Engineer: The target is a haloacid dehalogenase from Ferroplasmaceae: MKKLLLFDVDGTLMEESPTHTESFNYACRKVYGVETDIYSFPRHGMTDTGILYGLLERAGLDDAKISVHINDALKIMLEYVKNNIKPEDYKLLNGVNTALKEFYDLGYTLGLLTGNIQGVAELRAEKAGISKYFSTGGYGSDSMIRSELVLYALKRLGIKIDLMNVYLIGDTPLDIKAARDAGARAIAVATGIYKIDELKNADLSLNSLEEKNKIIEFLKNQ

The starting design is an 83-residue minibinder: MTEDEKADVKAKRKLFKRYAAFAKQNGFPGETDDDIFEFFKLRLGQVKFPEVAKEMARELKEIFGDKLSDSVFNRLLEAIDAR

Modelled complex:
Amino acid sequence: MKKLLLFDVDGTLMEESPTHTESFNYACRKVYGVETDIYSFPRHGMTDTGILYGLLERAGLDDAKISVHINDALKIMLEYVKNNIKPEDYKLLNGVNTALKEFYDLGYTLGLLTGNIQGVAELRAEKAGISKYFSTGGYGSDSMIRSELVLYALKRLGIKIDLMNVYLIGDTPLDIKAARDAGARAIAVATGIYKIDELKNADLSLNSLEEKNKIIEFLKNQ
Amino acid sequence: MTEDEKADVKAKRKLFKRYAAFAKQNGFPGETDDDIFEFFKLRLGQVKFPEVAKEMARELKEIFGDKLSDSVFNRLLEAIDAR
């Protein structure tokens, strides 16, 4: 039975990227001429596009003005990350490399499902040495709605997979909700800002990907 | 509706308009009428009040025009009515 595992990046595979975080303020200034404060914005679990709208709205811009240049802002964010990326921007969380290798070797199909812009996610995965494991992805540049990223990942994969065999692995309640809204399954890891008891409505909840054997056992029983 | 429910509806409609504007610029995840129907059915199905969901479907049709076929639009209205 073919199973697809879709991984969030920040708080799941990697620590948050300081350079990616700063790229929001940079793009808002360069494209829209406004100063923003990404650090005061409640961004966790959001897509990059959604975060841009939120920051710019706080700065007083209406949606029509934001929408006209949103793709320019996403492009500027990517260029900023490409020019400034450092080792701390692609630091793998504990157990990730081992877990991905084992899932891959067992024959699971792996993909990304992240609020990051596609180019940012791909660059970080390449730098971290894990891009070789992923066959597909859904990215924050595809949609501002996280559940919709599943459809993009499936389209790029080009294989029909029953949604009951698609598993979103993430670290936020929004990841769990995205899985439910998409008709997929949810596996939660408490390696982001949320404690495990805030993640208990997932189909499986773990402290980290170090517990990969629990994921393997869970998947065998599906 | 309560004042809290009115504020929630207003926020959700605003978010839906942002989404539609972004998708108009960047496309849908699928190309068939069934893909487009399922895509919007999922989103509209999360709206608590059917009359609000129908208004949002009409706004979606206004934004997308011919990119959202009359057939898909009518299927969305029917799905909301079946709730």

Where do they meet?

Analyst: The binder's first helix lies against target helices bearing Y53, E57, D63, I70 and L74, and against the target loop from S141 to I145. The binder's following loop and second helix reach target E148, L151, Y152 and D181. All structures and binding effects here are predictions, with no experimental measurement behind them.

Engineer: What happens with R18W and F28K?

Analyst: Binder R18 forms salt bridges with target E57 and D63 and rests against Y53 and M144, while binder F28 only grazes target Y152. Computed binding goes down sharply, so the start remains the running best. The candidate cannot be placed reliably, leaving its contacts unknown. Losing the salt bridges is a plausible cause, though either change could contribute.

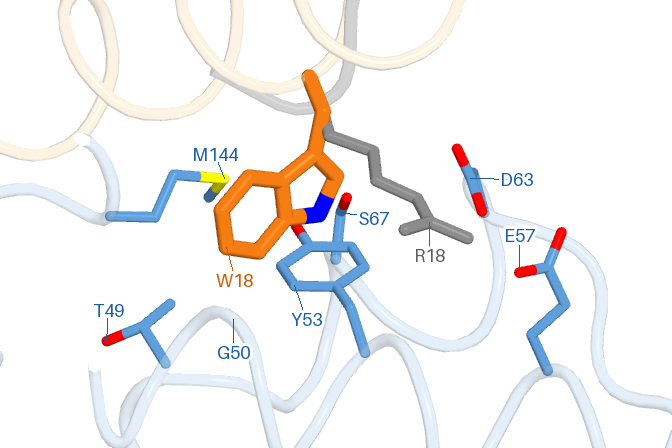
R18W laid onto the starting pose near target Y53, E57 and D63, with the old side chain gray, the new one orange and target residues blue. These views use one predicted model apiece and draw its polar contacts as dashes; the discussion ignores those that don't recur across predictions.

Engineer: And Y19Q with E31F?

Analyst: Binder Y19, in the first helix, touches target I145 and hydrogen-bonds to E148; E31, in the binder's loop, has no lasting partner. The pair is computed to be strongly favorable and becomes the running best. Q19 lies along target S143, M144 and I145, hydrogen-bonding to the M144 backbone, while F31 meets target Y152 and K155. Binder F16, G30 and L42 also gain contacts. A closer fit to the target loop and added nonpolar packing may both help.

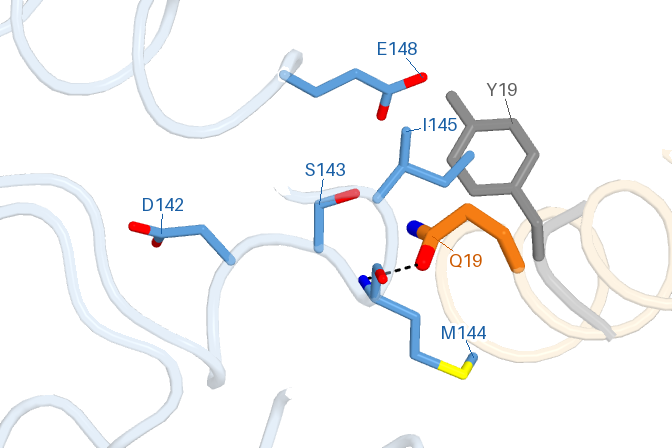
Y19Q beside target S143, M144, I145 and E148.

Engineer: From there, what about Q19K and F31W?

Analyst: These replace the glutamine bonded to target M144 and the phenylalanine against target Y152 and K155. Computed binding goes down steeply, and neither is kept. K19 gains a salt bridge to target E148 but lacks the backbone bond, while W31 keeps the same partners. The charge pair may be a poor substitute for that bond, or the larger ring may fit less well.

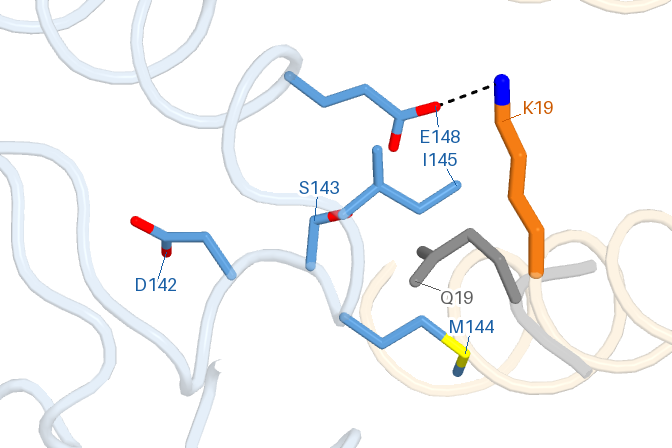
Q19K near target M144, I145 and E148.

Engineer: How do K14Y and F31L fare?

Analyst: Binder K14, in the first helix, pairs with target E57, and F31 covers target Y152 and K155. This candidate is computed to be very unfavorable. Y14 trades the salt bridge for hydrogen bonds to target E57 and D63, and L31 retains its neighbors. Losing a positive charge by the acidic patch, an aromatic face in the loop, or both could explain it.

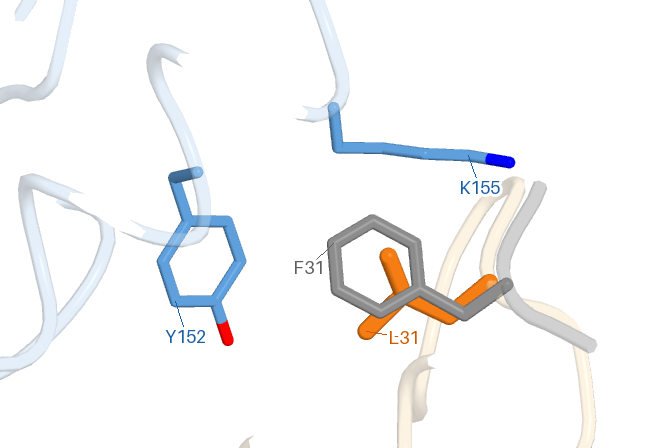
F31L beside target Y152 and K155.

Engineer: What about N26R with F39Y?

Analyst: Binder N26 hydrogen-bonds to target N71, and F39, in the second helix, sits against target E148, L151 and Y152. Computed binding is about level, so the running best stands. R26 reaches the backbone of target S141 and D142 instead, while Y39 bonds to target E148 and leaves L151. The gains and losses may cancel.

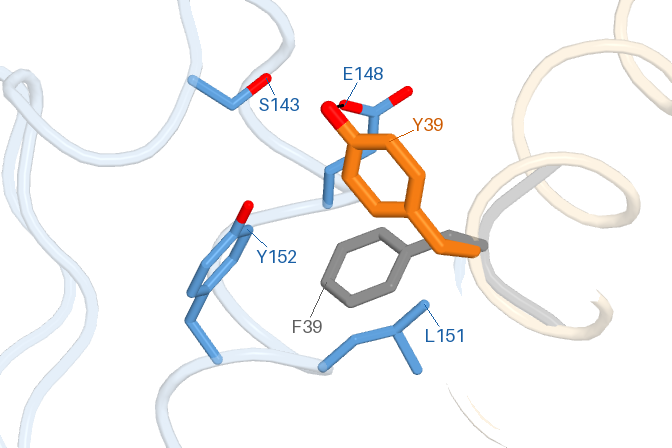
F39Y among target E148, L151 and Y152.

Engineer: And R18N alone?

Analyst: It removes the arginine bridging target E57 and D63. Computed binding goes down, so R18 stays. N18 still touches target Y53, D63 and M144 and hydrogen-bonds to D63, but a short, neutral amide cannot form salt bridges. That suggests this acidic patch rewards a long, positively charged side chain.

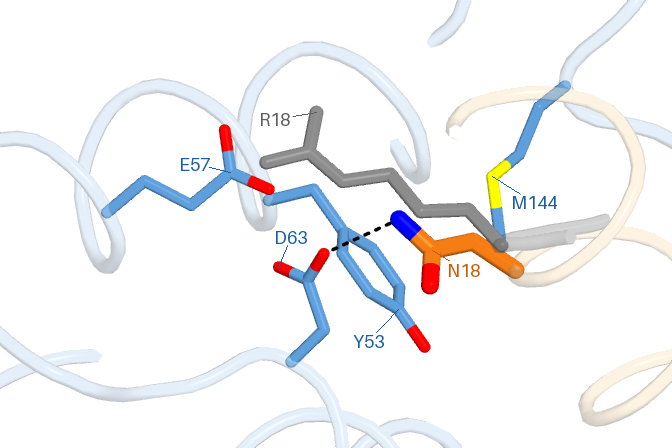
R18N with target Y53, E57, D63 and M144.

Engineer: What do F22N and L42G do?

Analyst: Binder F22, in the first helix, nestles among target T49, I70, L74, S141 and M144. L42, in the second, lies against target S147, E148 and L151. Together the changes are computed to be unfavorable. N22 only skims its patch, and G42 holds no lasting contact. Both remove hydrophobic bulk, which probably matters, though their shares cannot be separated.

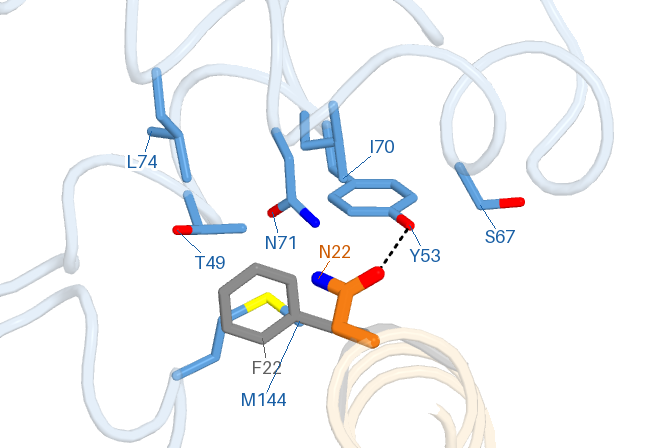
F22N facing target T49, I70, L74 and M144.

Engineer: How about D4E and F64L?

Analyst: Neither binder D4, in the first helix, nor F64, in the third, makes a stable contact with the target. Computed binding goes up, and both changes enter the running best. The new residues also stay off the target, and binder F39 loses its contact with target E148. The contacts do not explain this gain.

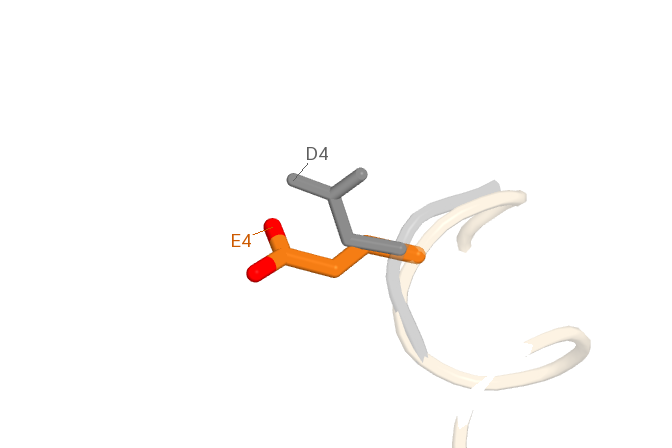
D4E, with no target residue close enough to draw.

Engineer: What does D35E do on that background?

Analyst: Binder D35, in the second helix, leans on target K155 and forms a salt bridge with it. Computed binding hardly moves, and D35 is retained. Glutamate makes the same interactions, so the flexible lysine seems to accommodate either length of acid.

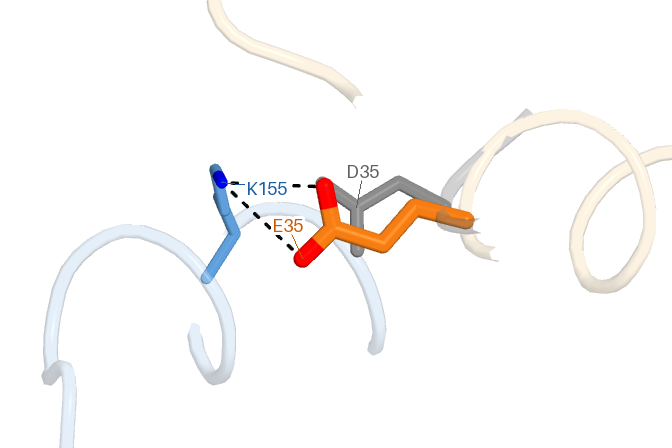
D35E next to target K155.

Engineer: And L15E?

Analyst: Binder L15, in the first helix, rests on target I145. The change is computed to be unfavorable. E15 still reaches that isoleucine, but its binder neighbor F16 no longer does, and binder L42 loses target S147. A carboxylate is costly to shield from water, which likely makes it a poor partner for this nonpolar spot.

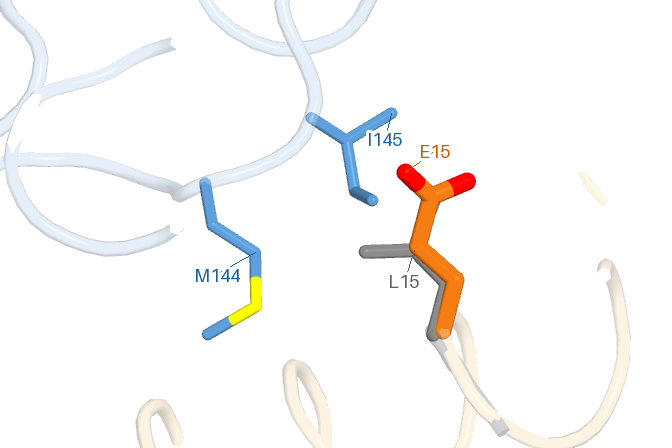
L15E beside target M144 and I145.

Engineer: What about L15S together with F28V?

Analyst: Binder L15 again gives up its place against target I145, while F28 has only a glancing contact with target Y152. Here computed binding goes down. S15 scarcely reaches the isoleucine, and V28 remains as peripheral as the ring it replaces. Lost packing at position 15 is the more visible explanation, but the loop change may contribute.

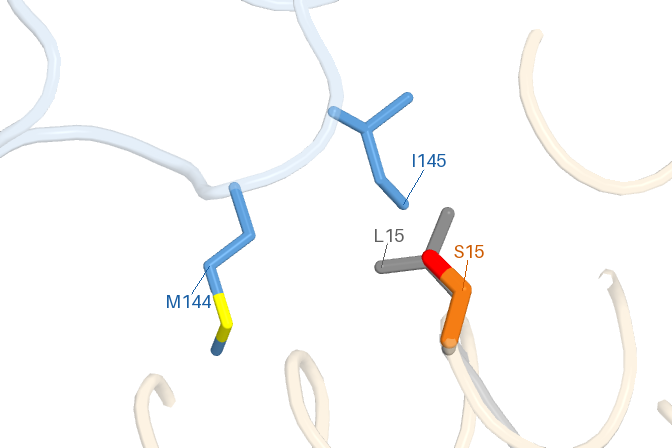
L15S near target M144 and I145.

Engineer: And L15F with L42N?

Analyst: These binder leucines touch target I145 and the target's S147, E148 and L151 patch, respectively. Computed binding goes down by a large margin. F15 touches target M144 as well as I145, but N42 has no stable partner, and binder Q19 loses its bond to the M144 backbone. The polar residue may uncover a useful patch, and the larger ring may disturb the fit along the target loop.

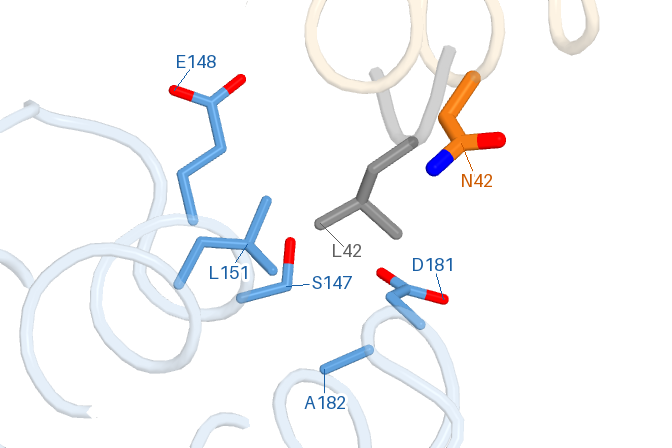
L42N with target S147, E148, L151 and D181.

Engineer: What comes of Q19T and A21L?

Analyst: Binder Q19 follows the target loop and bonds to M144, whereas A21 just brushes target S67. The combination is computed to be unfavorable. L21 finds target D63, but T19 scarcely meets the loop, and binder Q25 loses its hydrogen bonds to target S67 and N71. Threonine is probably too short to stand in for glutamine, though added bulk at 21 could also interfere.

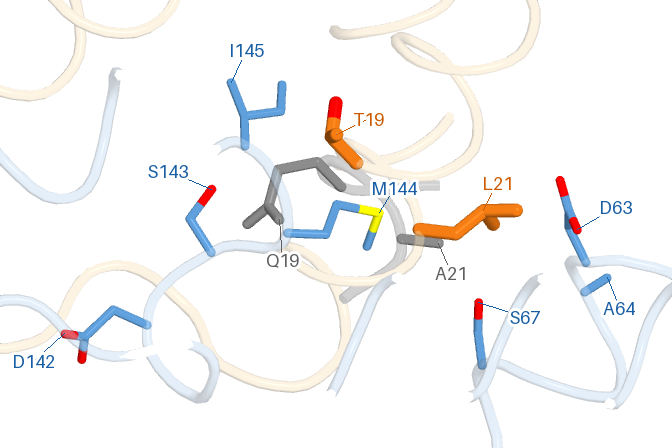
Q19T and A21L near target D63, S67, M144 and I145.

Engineer: How does L42E fare by itself?

Analyst: It replaces the leucine lying on target S147, E148 and L151. Computed binding goes down markedly, so L42 stays. E42 brings a negative charge close to target D181, and binder Q46 loses a hydrogen bond to target S147. Charge repulsion on top of lost nonpolar packing is the likely reason.

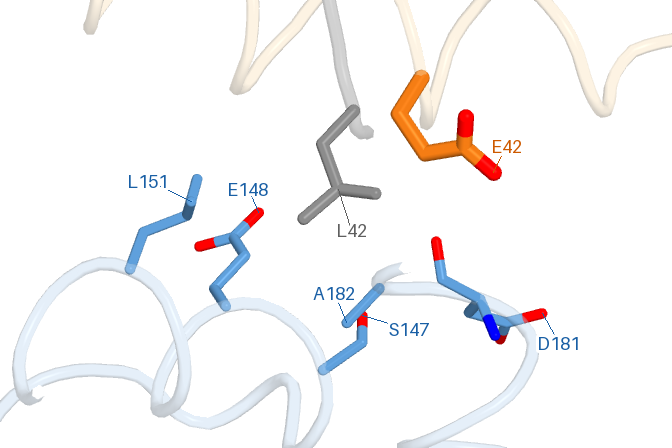
L42E among target S147, E148, L151 and D181.

Engineer: And F39L?

Analyst: In the running best, binder F39 touches target L151 and Y152. The change is computed to be favorable and is carried forward. L39 keeps both partners and adds target E148, against which binder R43 now also settles. A smaller nonpolar side chain may let the second helix seat better than either phenylalanine or tyrosine allows.

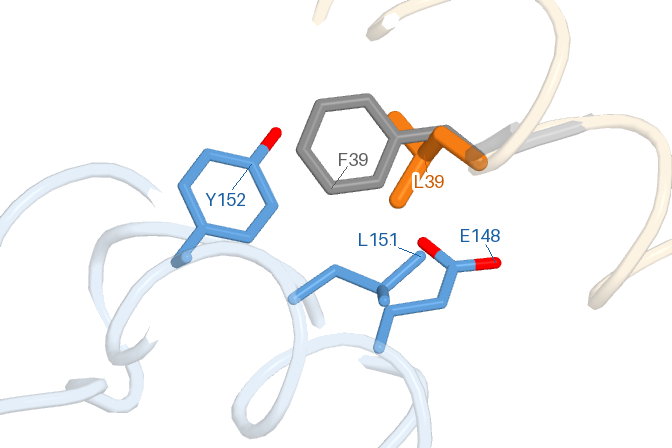
F39L beside target E148, L151 and Y152.

Engineer: What about A21T with Q46N?

Analyst: Binder A21 is at the edge of target S67, and Q46, in the second helix, rests against target D181. Computed binding is essentially unchanged, and neither change is adopted. T21 remains marginal and N46 keeps the same partner, suggesting some tolerance for modest differences in size.

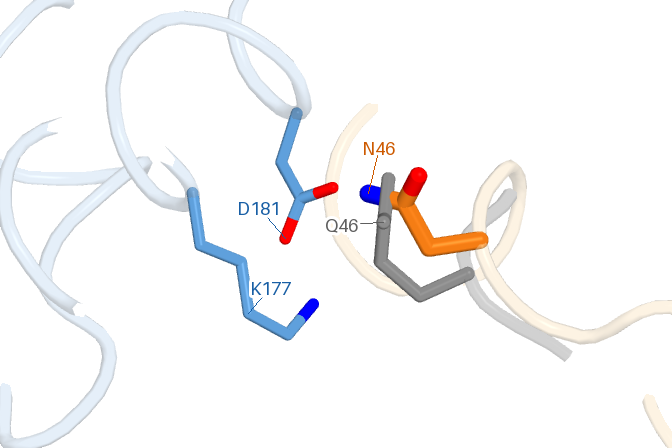
Q46N near target K177 and D181.

Engineer: And A7E?

Analyst: Binder A7, early in the first helix, has no persistent target contact. The change is computed to be neutral, leaving the running best in place. E7 finds no partner either, so its charge presumably faces solvent.

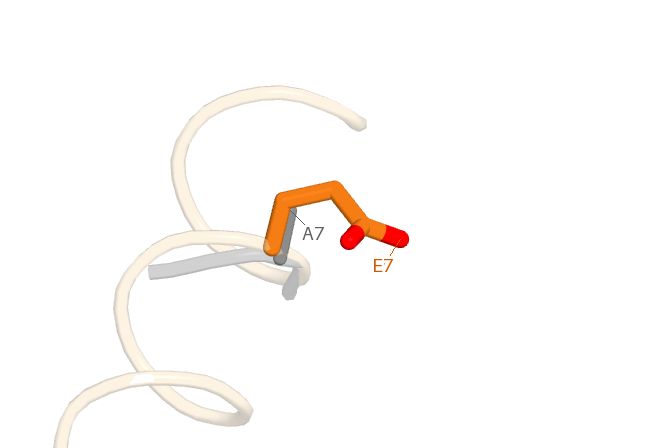
A7E, with no target residue within drawing range.

Engineer: What happens with F16Y and Q25V?

Analyst: Binder F16 touches target I145, and Q25 hydrogen-bonds to target N71 and the S67 backbone. Computed binding stays about the same, and the running best holds. Y16 keeps its contact, while V25 rests on target S67 without those bonds. They may add little at this site, or the two changes may offset each other.

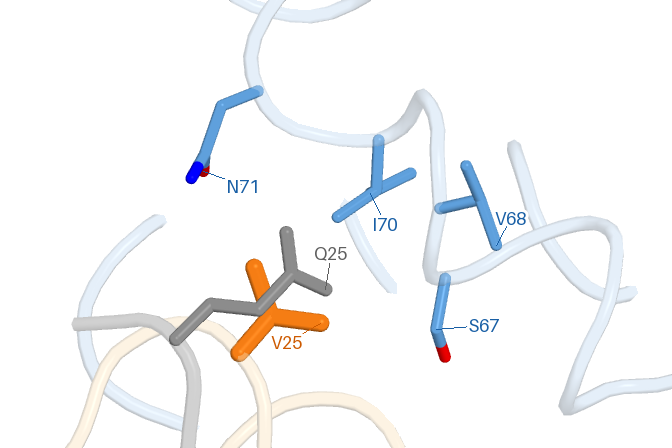
Q25V beside target S67, V68, I70 and N71.

Engineer: Which candidate ranks highest overall?

Analyst: The one carrying D4E, Y19Q, E31F, F39L and F64L. Its computed binding is far above that of the start, and its interface is predicted with confidence: MTEEEKADVKAKRKLFKRQAAFAKQNGFPGFTDDDIFELFKLRLGQVKFPEVAKEMARELKEILGDKLSDSVFNRLLEAIDAR

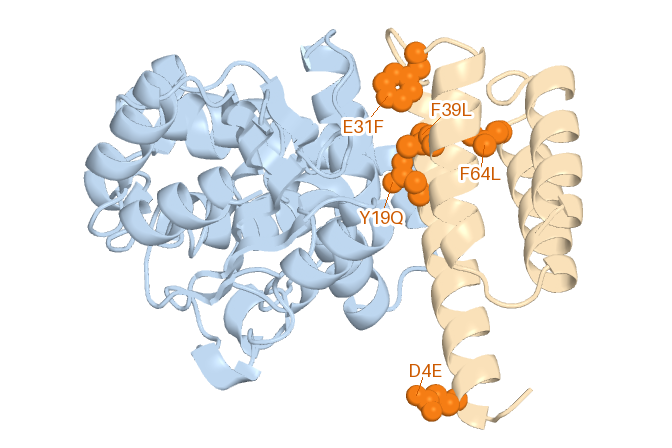
The whole final complex, with the target pale blue, the binder pale orange and side chains that differ from the start as orange spheres.

Engineer: So what does this target want from a binder?

Analyst: On the binder's first helix, the predictions favor positive charge facing target E57 and D63, most clearly R18 and possibly K14. They favor leucine at 15 against target I145, glutamine at 19 reaching the target's M144 backbone, and phenylalanine at 22 by target I70 and L74. In the binder's loop, they favor phenylalanine at 31 against target Y152 and K155. The evidence for 19, 22 and 31 comes only from paired changes.

On the second helix, they favor leucines at 39 and 42 around target E148 and L151, and accept either acid at 35 opposite target K155. They argue against removing the charge at binder position 18, shrinking the side chains at 15, 22 or 42, or placing an acid at 15 and especially at 42, next to target D181.